# Variants of a nanobody against a Cryobacterium thioredoxin family protein

The starting design was a nanobody modelled against a thioredoxin family protein from Cryobacterium, where it lay across a helix and the neighbouring strand.

Target sequence: MTTIELLYIAGCPNSVQALIRLQRAVDNTMHSNTVITSTLIDSAETAGQVLFAGSPTILVDGVDLFPSDGRTSDLACRIYVTPNGMAGAPTQEQIEAALAAHG

Starting nanobody: EVQLVESGGGVVQPGGSLRLSCAASGFTGSILSEYWYRQAAGIERELIASITYSGDIDYADSVKGRFTISRDNSENTMYLQMNSLRAEDTGLYYCVKKELRRITPRKGELVKHWGQGTLVTVSS

Computed backbone of the complex, before any changes:
Amino acid sequence: MTTIELLYIAGCPNSVQALIRLQRAVDNTMHSNTVITSTLIDSAETAGQVLFAGSPTILVDGVDLFPSDGRTSDLACRIYVTPNGMAGAPTQEQIEAALAAHG
Amino acid sequence: EVQLVESGGGVVQPGGSLRLSCAASGFTGSILSEYWYRQAAGIERELIASITYSGDIDYADSVKGRFTISRDNSENTMYLQMNSLRAEDTGLYYCVKKELRRITPRKGELVKHWGQGTLVTVSS
Repeated sequence: MTTIELLYIAGCPNSVQALIRLQRAVDNTMHSNTVITSTLIDSAETAGQVLFAGSPTILVDGVDLFPSDGRTSDLACRIYVTPNGMAGAPTQEQIEAALAAHG
Repeated sequence: EVQLVESGGGVVQPGGSLRLSCAASGFTGSILSEYWYRQAAGIERELIASITYSGDIDYADSVKGRFTISRDNSENTMYLQMNSLRAEDTGLYYCVKKELRRITPRKGELVKHWGQGTLVTVSS
């Protein structure tokens, strides 16, 4: 069983879109035994208790699917480099590629 | 408990039309995305149409231009309008919905729900 957790903050607008892209990517990579959860990070204390690297962070079995500048306790929006430039969430295709490389 | 009930399947001639419905009940969380899948005999289920919470729609190439997904949020019902039907469209059609179920005020879990299917037969 693979556990995937999306960490987000309320002030970043991309968390729902990222969650939809994540669920689609999981379906397309044939991870039938996968649990997907979302977790609201609402304090620096809570951010410090998990491997949070800005909103959204996607963890697969506790490991950041998109390794970055590292962990932060700041409640901040994350920037992803995509084929179309910088964005507040990865593309579905980027998530699929990352999931395939993970396994 | 969550129930998805498909209806509207039947026998139709090539070139004909059908409209499928998916009535849903028992959800306690938010619906993030909704899907139609189909399965022909001896073949894996194929995703043919999807619609997200925000209204983004996608279709498989095999049905694009012929099928239209829609939903009525006030009736909690999703539809699939199927036009220009072909023999290869024959199969069981499944409604699928993904719920973000609340575990705690700050934590949700994605849960996939399947209907039982409605049979579509395209034959002369």

Residues are numbered sequentially along each chain, not by an antibody scheme. All structures and effects on binding described here came from computational prediction, not from experiment.

The binder's CDR3 ran alongside the strand, with Arg106, Gly108 and Leu110 making backbone hydrogen bonds to target Leu40, Ser38 and Ile36, respectively. On the helix, binder Leu32, Leu100 and Leu110 gathered around target Leu19, while binder Thr52 met target Ile20. Further along, binder Tyr35 and Ser50 hydrogen-bonded to target Gln23 and Arg24, and binder Lys98 and Lys112 formed salt bridges with target Asp27. Each step edited the running best, initially this design.

## p.Leu110Lys

In a word, the prediction for p.Leu110Lys was worse. The CDR3 leucine had rested against target Leu19, Gln23 and Ile36, whereas the lysine variant could not be placed reliably. Burying a charge in these largely nonpolar surroundings was probably costly, and the starting design was retained.

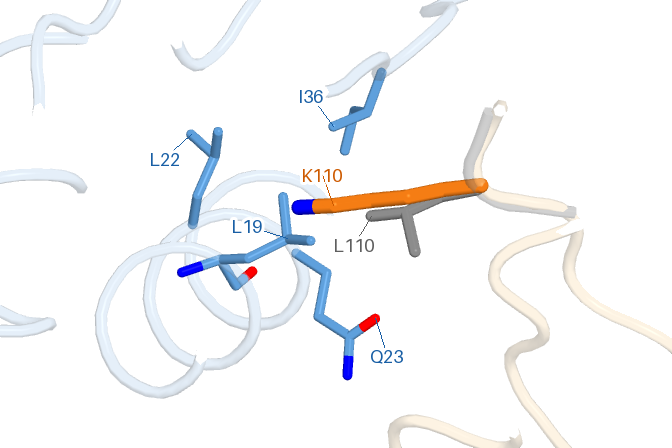
The p.Leu110Lys variant laid onto the earlier pose, with the old side chain gray, the new one orange, and target Leu19, Leu22, Gln23 and Ile36 blue. Each close-up shows one of several predicted models, with close polar atoms joined by dashes; the text goes by what most predictions agree on, which may be fewer bonds.

## p.Lys107Glu and p.Gly108Arg

Given p.Lys107Glu and p.Gly108Arg, the variant was expected to fall short of the running best. Binder Lys107 had touched target Thr37, and Gly108 had paired with the backbone of target Ser38. No dependable arrangement remained, and the pair was dropped without either edit being singled out.

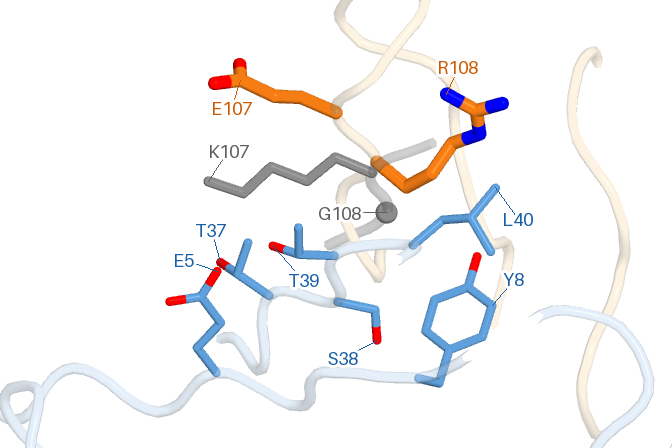
The edits p.Lys107Glu and p.Gly108Arg with target Glu5, Tyr8, Thr37, Ser38, Thr39 and Leu40.

## p.Ser54Phe and p.Glu109Tyr

With p.Ser54Phe and p.Glu109Tyr made, the nanobody was predicted to bind better. In CDR2, Ser54 had lacked a stable partner, but phenylalanine reached target Val16, Gln17 and Ile20. Binder Leu32 also gained contact with that isoleucine. In CDR3, tyrosine kept the glutamate's contact with target Thr37 but not with target Val35. Covering more nonpolar helix surface plausibly helped, although neither edit was tried alone. Both were carried forward.

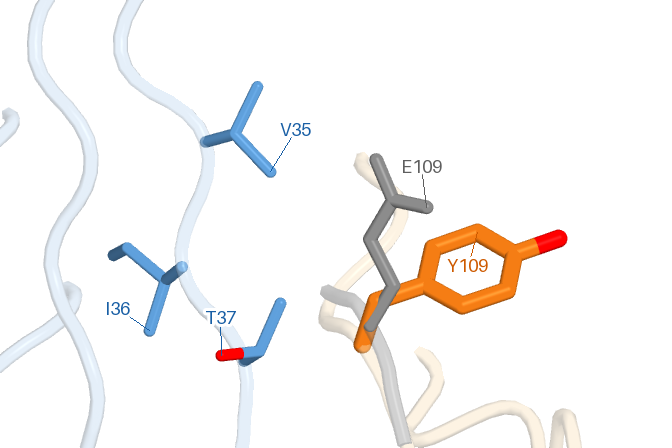
The edit p.Glu109Tyr with target Val35, Ile36 and Thr37.

## p.Gly108Ser

The computed verdict on p.Gly108Ser was, in short, better. Serine preserved the backbone bond to target Ser38. Elsewhere, binder Asp58 gained a salt bridge to target Arg24, and binder Lys98 a hydrogen bond to target Gln23. Being less flexible than glycine, serine may have steadied the extended CDR3. This variant became the running best.

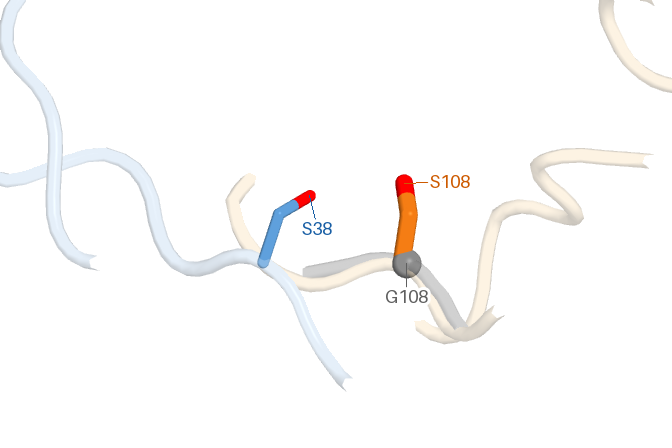
The edit p.Gly108Ser beside target Ser38.

## p.Leu32Ile

Given p.Leu32Ile, binding was expected to be weaker than in the running best. The CDR1 leucine had contacted target Leu19 and Ile20; isoleucine kept both and added target Val16. The contacts therefore did not explain the decline, though branching next to the backbone may have suited the loop poorly. Leucine stayed.

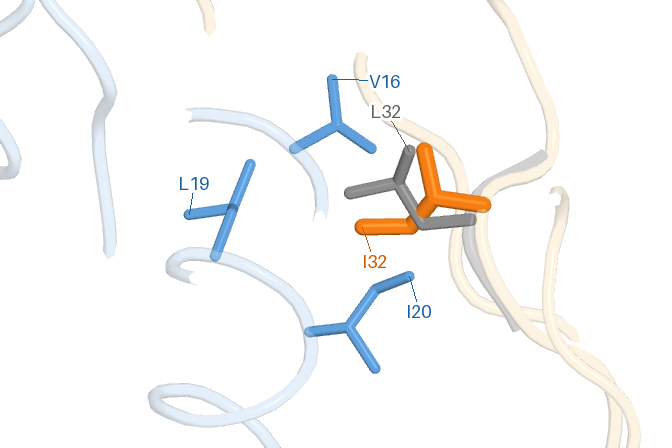
The edit p.Leu32Ile with target Val16, Leu19 and Ile20.

## p.Arg106Phe and p.Leu110Val

With p.Arg106Phe and p.Leu110Val in place, the nanobody was predicted to bind about equally well. Phenylalanine still lay against target Leu40 and Asp42 but could not form arginine's salt bridge to the latter. Valine held target Leu19 and Ile36 while losing Gln23. Backbone pairing survived at both positions, suggesting that it mattered more than the lost contacts, unless opposing effects cancelled. Neither edit was kept.

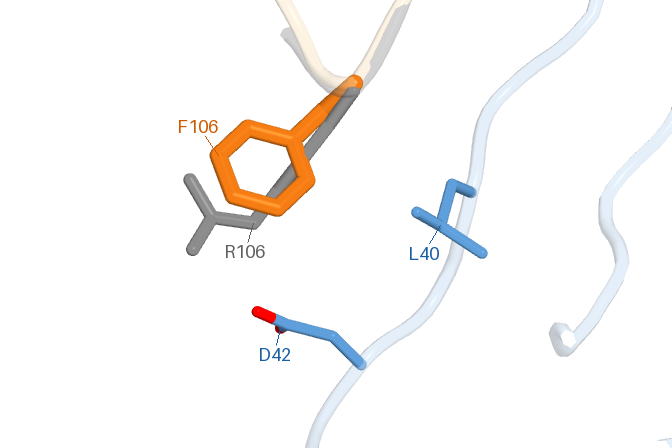
The edit p.Arg106Phe with target Leu40 and Asp42.

## p.Ser33Gln and p.Lys107Met

Put briefly, the prediction for p.Ser33Gln with p.Lys107Met was far worse. Binder Ser33 in CDR1 had hydrogen-bonded to target Gln23, and binder Lys107 had leaned on target Thr37. The variant had no convincing placement and was discarded. Crowding by the longer glutamine, loss of the lysine's charge, or both could have been responsible.

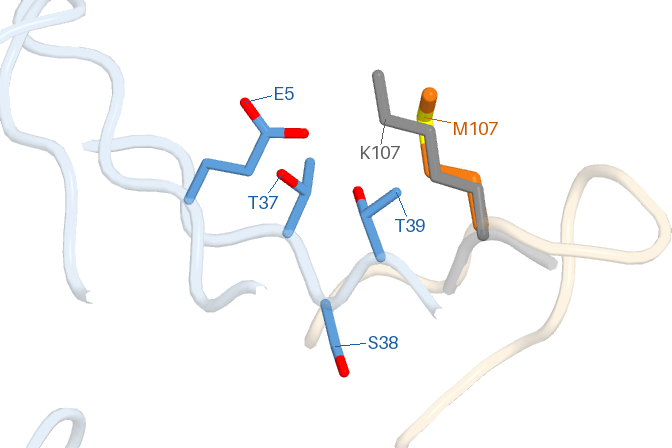
The edit p.Lys107Met with target Glu5, Thr37, Ser38 and Thr39.

## p.Leu110Arg

Given p.Leu110Arg, the variant was expected to fall far below the running best. Leucine's fit among target Leu19, Gln23 and Ile36 gave way to an uncertain complex. As with lysine, a long, charged side chain seemed ill suited to this site between helix and strand, and leucine was retained.

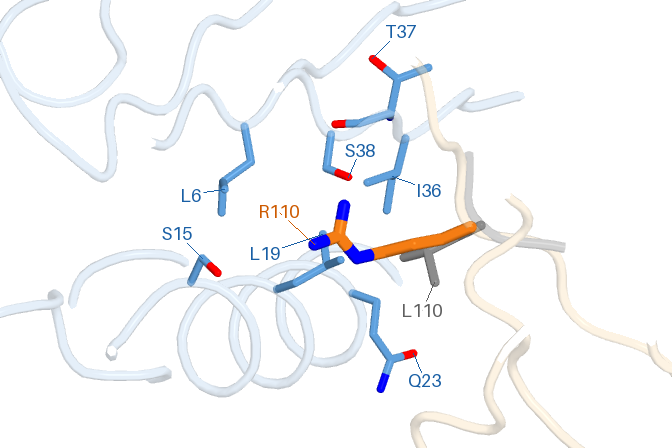
The p.Leu110Arg variant laid onto the earlier pose, among target residues including Leu19, Gln23 and Ile36.

## p.Lys112Asn

When p.Lys112Asn was made, predicted binding stayed about the same. In the running best, this CDR3 lysine only grazed target Asp27, and asparagine found no lasting partner. Binder Lys98 also lost its hydrogen bond to target Gln23. Neither contact appeared to contribute much, and the edit was not adopted.

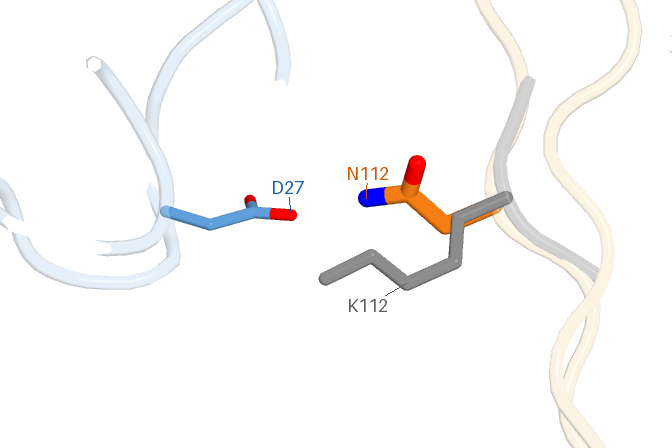
The edit p.Lys112Asn with target Asp27.

## p.Ser108Thr

One word summed up the modelled result of p.Ser108Thr: worse. The backbone bond to target Ser38 persisted, but binder Asp58 lost its salt bridge to target Arg24, and binder Leu110 parted from target Leu19. Threonine's extra methyl group, close to the backbone, may have shifted how the nanobody sat. Serine remained.

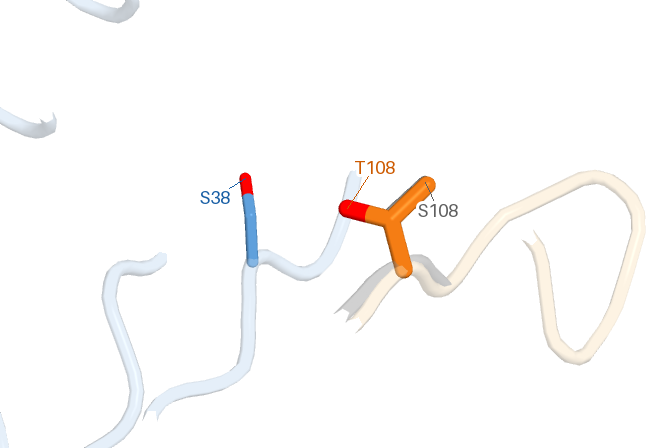
The edit p.Ser108Thr beside target Ser38.

## p.Lys107Leu

Given p.Lys107Leu, the variant was expected to trail the running best by a wide margin. Lysine had lain against target Thr37, while leucine left the binding geometry unresolved and was rejected. The positive charge may have complemented nearby target Glu5, although no steady salt bridge was modelled. That reading also fitted the paired edits that had put glutamate or methionine here.

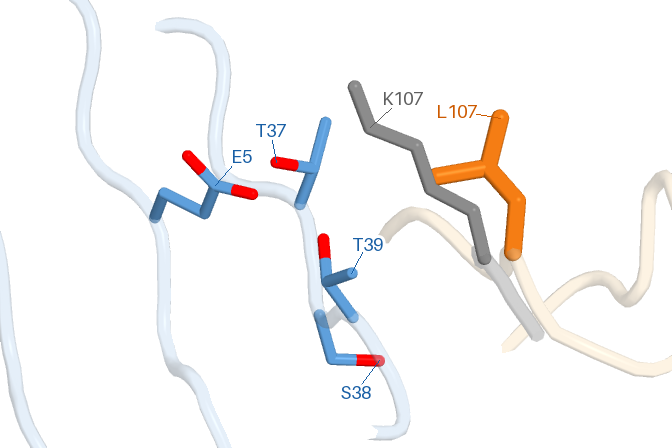
The edit p.Lys107Leu with target Glu5, Thr37, Ser38 and Thr39.

## p.Ser108Phe

With p.Ser108Phe made, the nanobody was predicted to bind far less well. Serine had supported backbone pairing with target Ser38, but phenylalanine yielded no trustworthy complex. A rigid ring was probably hard to accommodate where the two backbones approached each other. The edit was set aside.

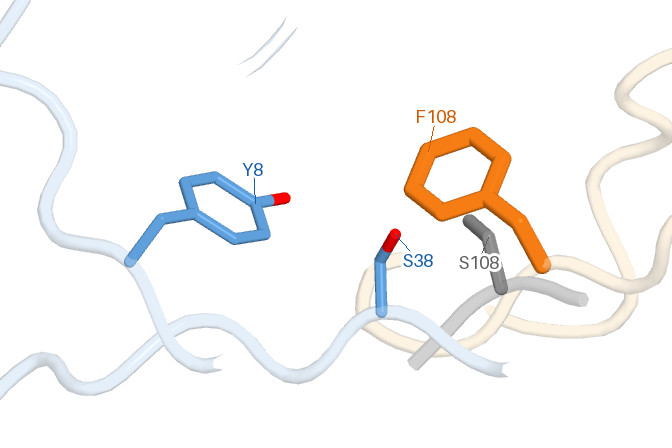
The edit p.Ser108Phe with target Tyr8 and Ser38.

## p.Ser108Gln

In a word, the computed effect of p.Ser108Gln was neutral. Glutamine maintained the backbone bond to target Ser38, although binder Tyr109 lost contact with target Thr37. Its tolerance suggested that shape mattered more than length here, since a flexible chain can turn aside more easily than a ring or a branch near the backbone. The running best kept serine.

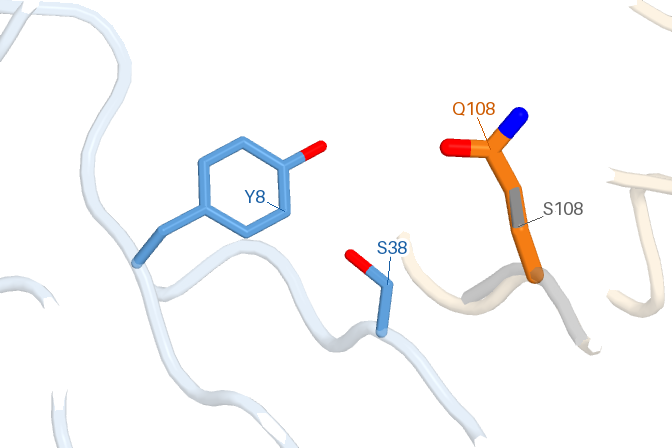
The edit p.Ser108Gln with target Tyr8 and Ser38.

## p.Leu32Gly

Given p.Leu32Gly, binding was expected to be much weaker than in the running best. Glycine removed the side chain that had covered target Leu19 and Ile20, and the nanobody no longer had a well-defined position. Lost hydrophobic packing and a looser CDR1 were both plausible causes. The edit was dropped.

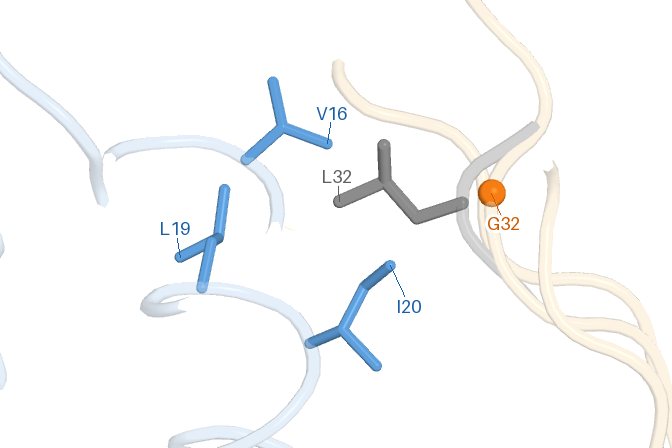
The p.Leu32Gly variant laid onto the earlier pose, with target Val16, Leu19 and Ile20.

## p.Leu32Val

When p.Leu32Val was made, predicted binding fell sharply. Leucine's contacts with target Leu19 and Ile20 were replaced by no reliable arrangement, even though valine is also nonpolar. Taken with isoleucine and glycine, this suggested that the site needed both the reach and the shape of leucine, which was retained.

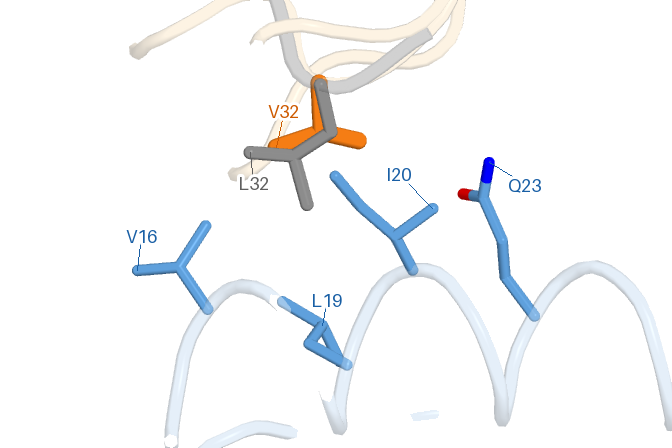
The edit p.Leu32Val with target Val16, Leu19, Ile20 and Gln23.

## p.Lys112Arg

The prediction for p.Lys112Arg could be summed up as neutral. Arginine turned lysine's marginal contact with target Asp27 into a salt bridge. Exposed charge pairs often yield little because both partners must give up water, which may have been the case here. The running best was unchanged.

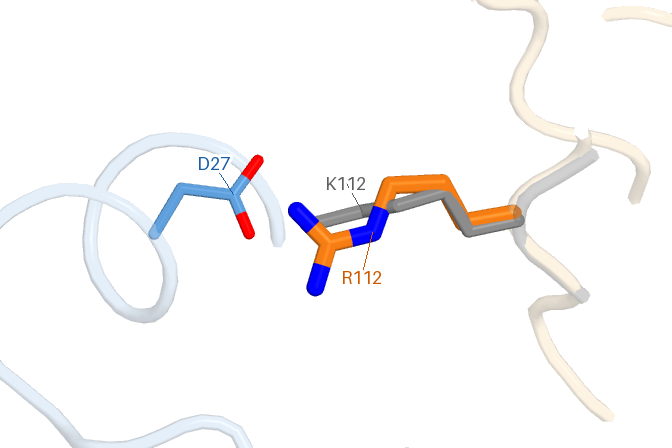
The edit p.Lys112Arg with target Asp27.

## p.Lys98Tyr

Given p.Lys98Tyr, the variant was expected to surpass the running best. The CDR3 lysine had made a salt bridge to target Asp27 and had both touched and hydrogen-bonded to target Gln23. Tyrosine still lay against the glutamine but hydrogen-bonded to the aspartate. Meanwhile, target Arg24 exchanged its salt bridge with binder Asp58 for a hydrogen bond with binder Tyr35. The ring may have offered a broader packing surface while its hydroxyl satisfied the acid. The edit was carried forward.

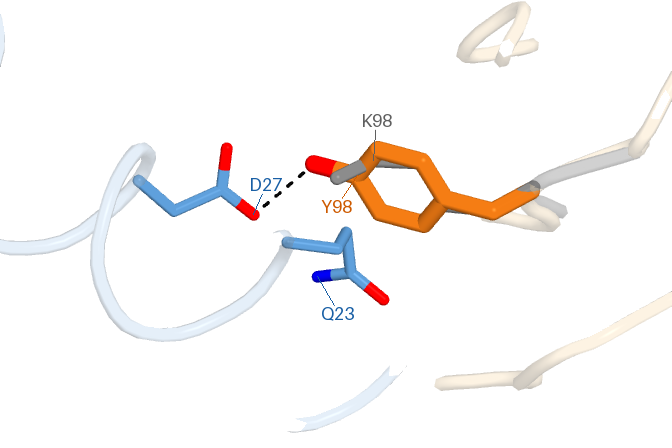
The edit p.Lys98Tyr with target Gln23 and Asp27.

## p.Tyr98Arg

With p.Tyr98Arg made, the nanobody was predicted to bind less well. Arginine stayed against target Gln23 and restored a salt bridge to target Asp27. Binder Leu32 gained contact with target Ile20, but binder Tyr35 lost its bond to target Arg24. As both basic residues ranked below tyrosine, shape seemed to outweigh charge pairing here. Tyrosine stayed.

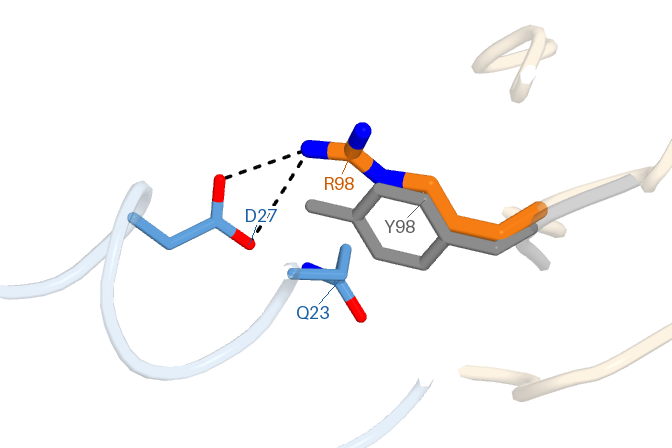
The edit p.Tyr98Arg with target Gln23 and Asp27.

## p.Lys112Tyr

In brief, the modelled outcome of p.Lys112Tyr was far worse. Lysine had only brushed target Asp27, and tyrosine made no consistent target contact. The contacts did not account for so large a decline, since asparagine had earlier lost the same interaction without evident cost. The edit was rejected.

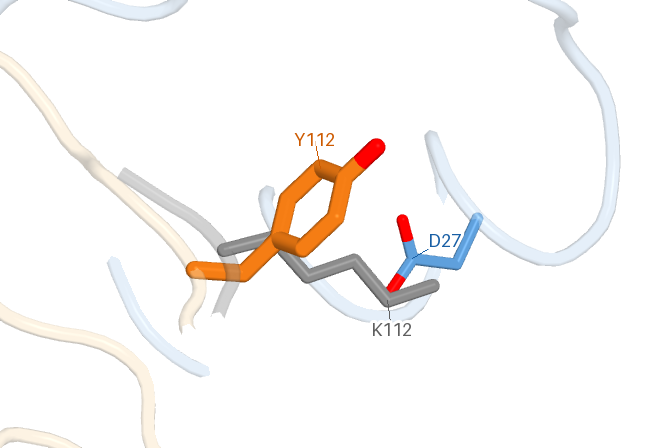
The edit p.Lys112Tyr with target Asp27.

## The resulting design and the target's preferences

The best design overall carried p.Ser54Phe, p.Lys98Tyr, p.Gly108Ser and p.Glu109Tyr. Its interface was modelled with confidence, and it was predicted to bind far better than the start.

Final nanobody: EVQLVESGGGVVQPGGSLRLSCAASGFTGSILSEYWYRQAAGIERELIASITYFGDIDYADSVKGRFTISRDNSENTMYLQMNSLRAEDTGLYYCVKYELRRITPRKSYLVKHWGQGTLVTVSS

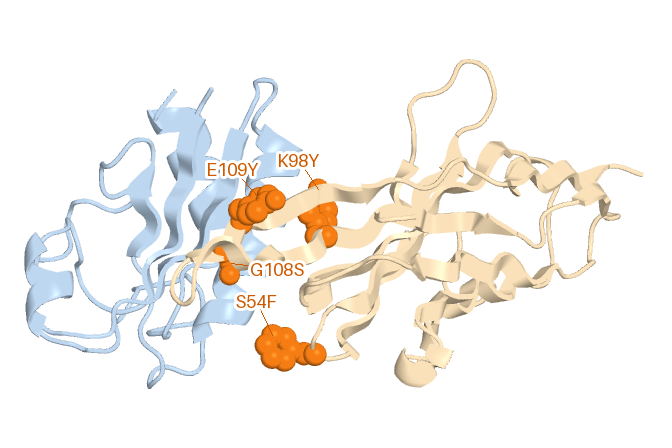
The whole final complex, with the target pale blue, the binder pale orange and the side chains that differ from the start as orange spheres.

Along the target strand, the predictions favored a CDR3 paired through the backbone at binder positions 106, 108 and 110. Position 108 did best with serine or the flexible, polar glutamine, less well with glycine or threonine, and poorly with phenylalanine. Lysine was preferred at 107, where every variant lacking it declined, although only leucine was tested alone.

On the helix, they favored nonpolar cover for target Val16, Leu19 and Ile20. This meant leucine at binder position 32 and an aliphatic residue at 110, where valine was tolerated in a paired edit. Binder Phe54 extended that cover, though its benefit was not separated from that of Tyr109. Around target Gln23, Arg24 and Asp27, the preferred design used hydroxyl-bearing side chains, binder Ser33, Tyr35 and Tyr98, and added salt bridges were no guarantee of improvement.

The predictions argued against a positive charge at binder position 110, a shorter or beta-branched residue at 32, a basic residue in place of Tyr98, and tyrosine at the otherwise tolerant position 112.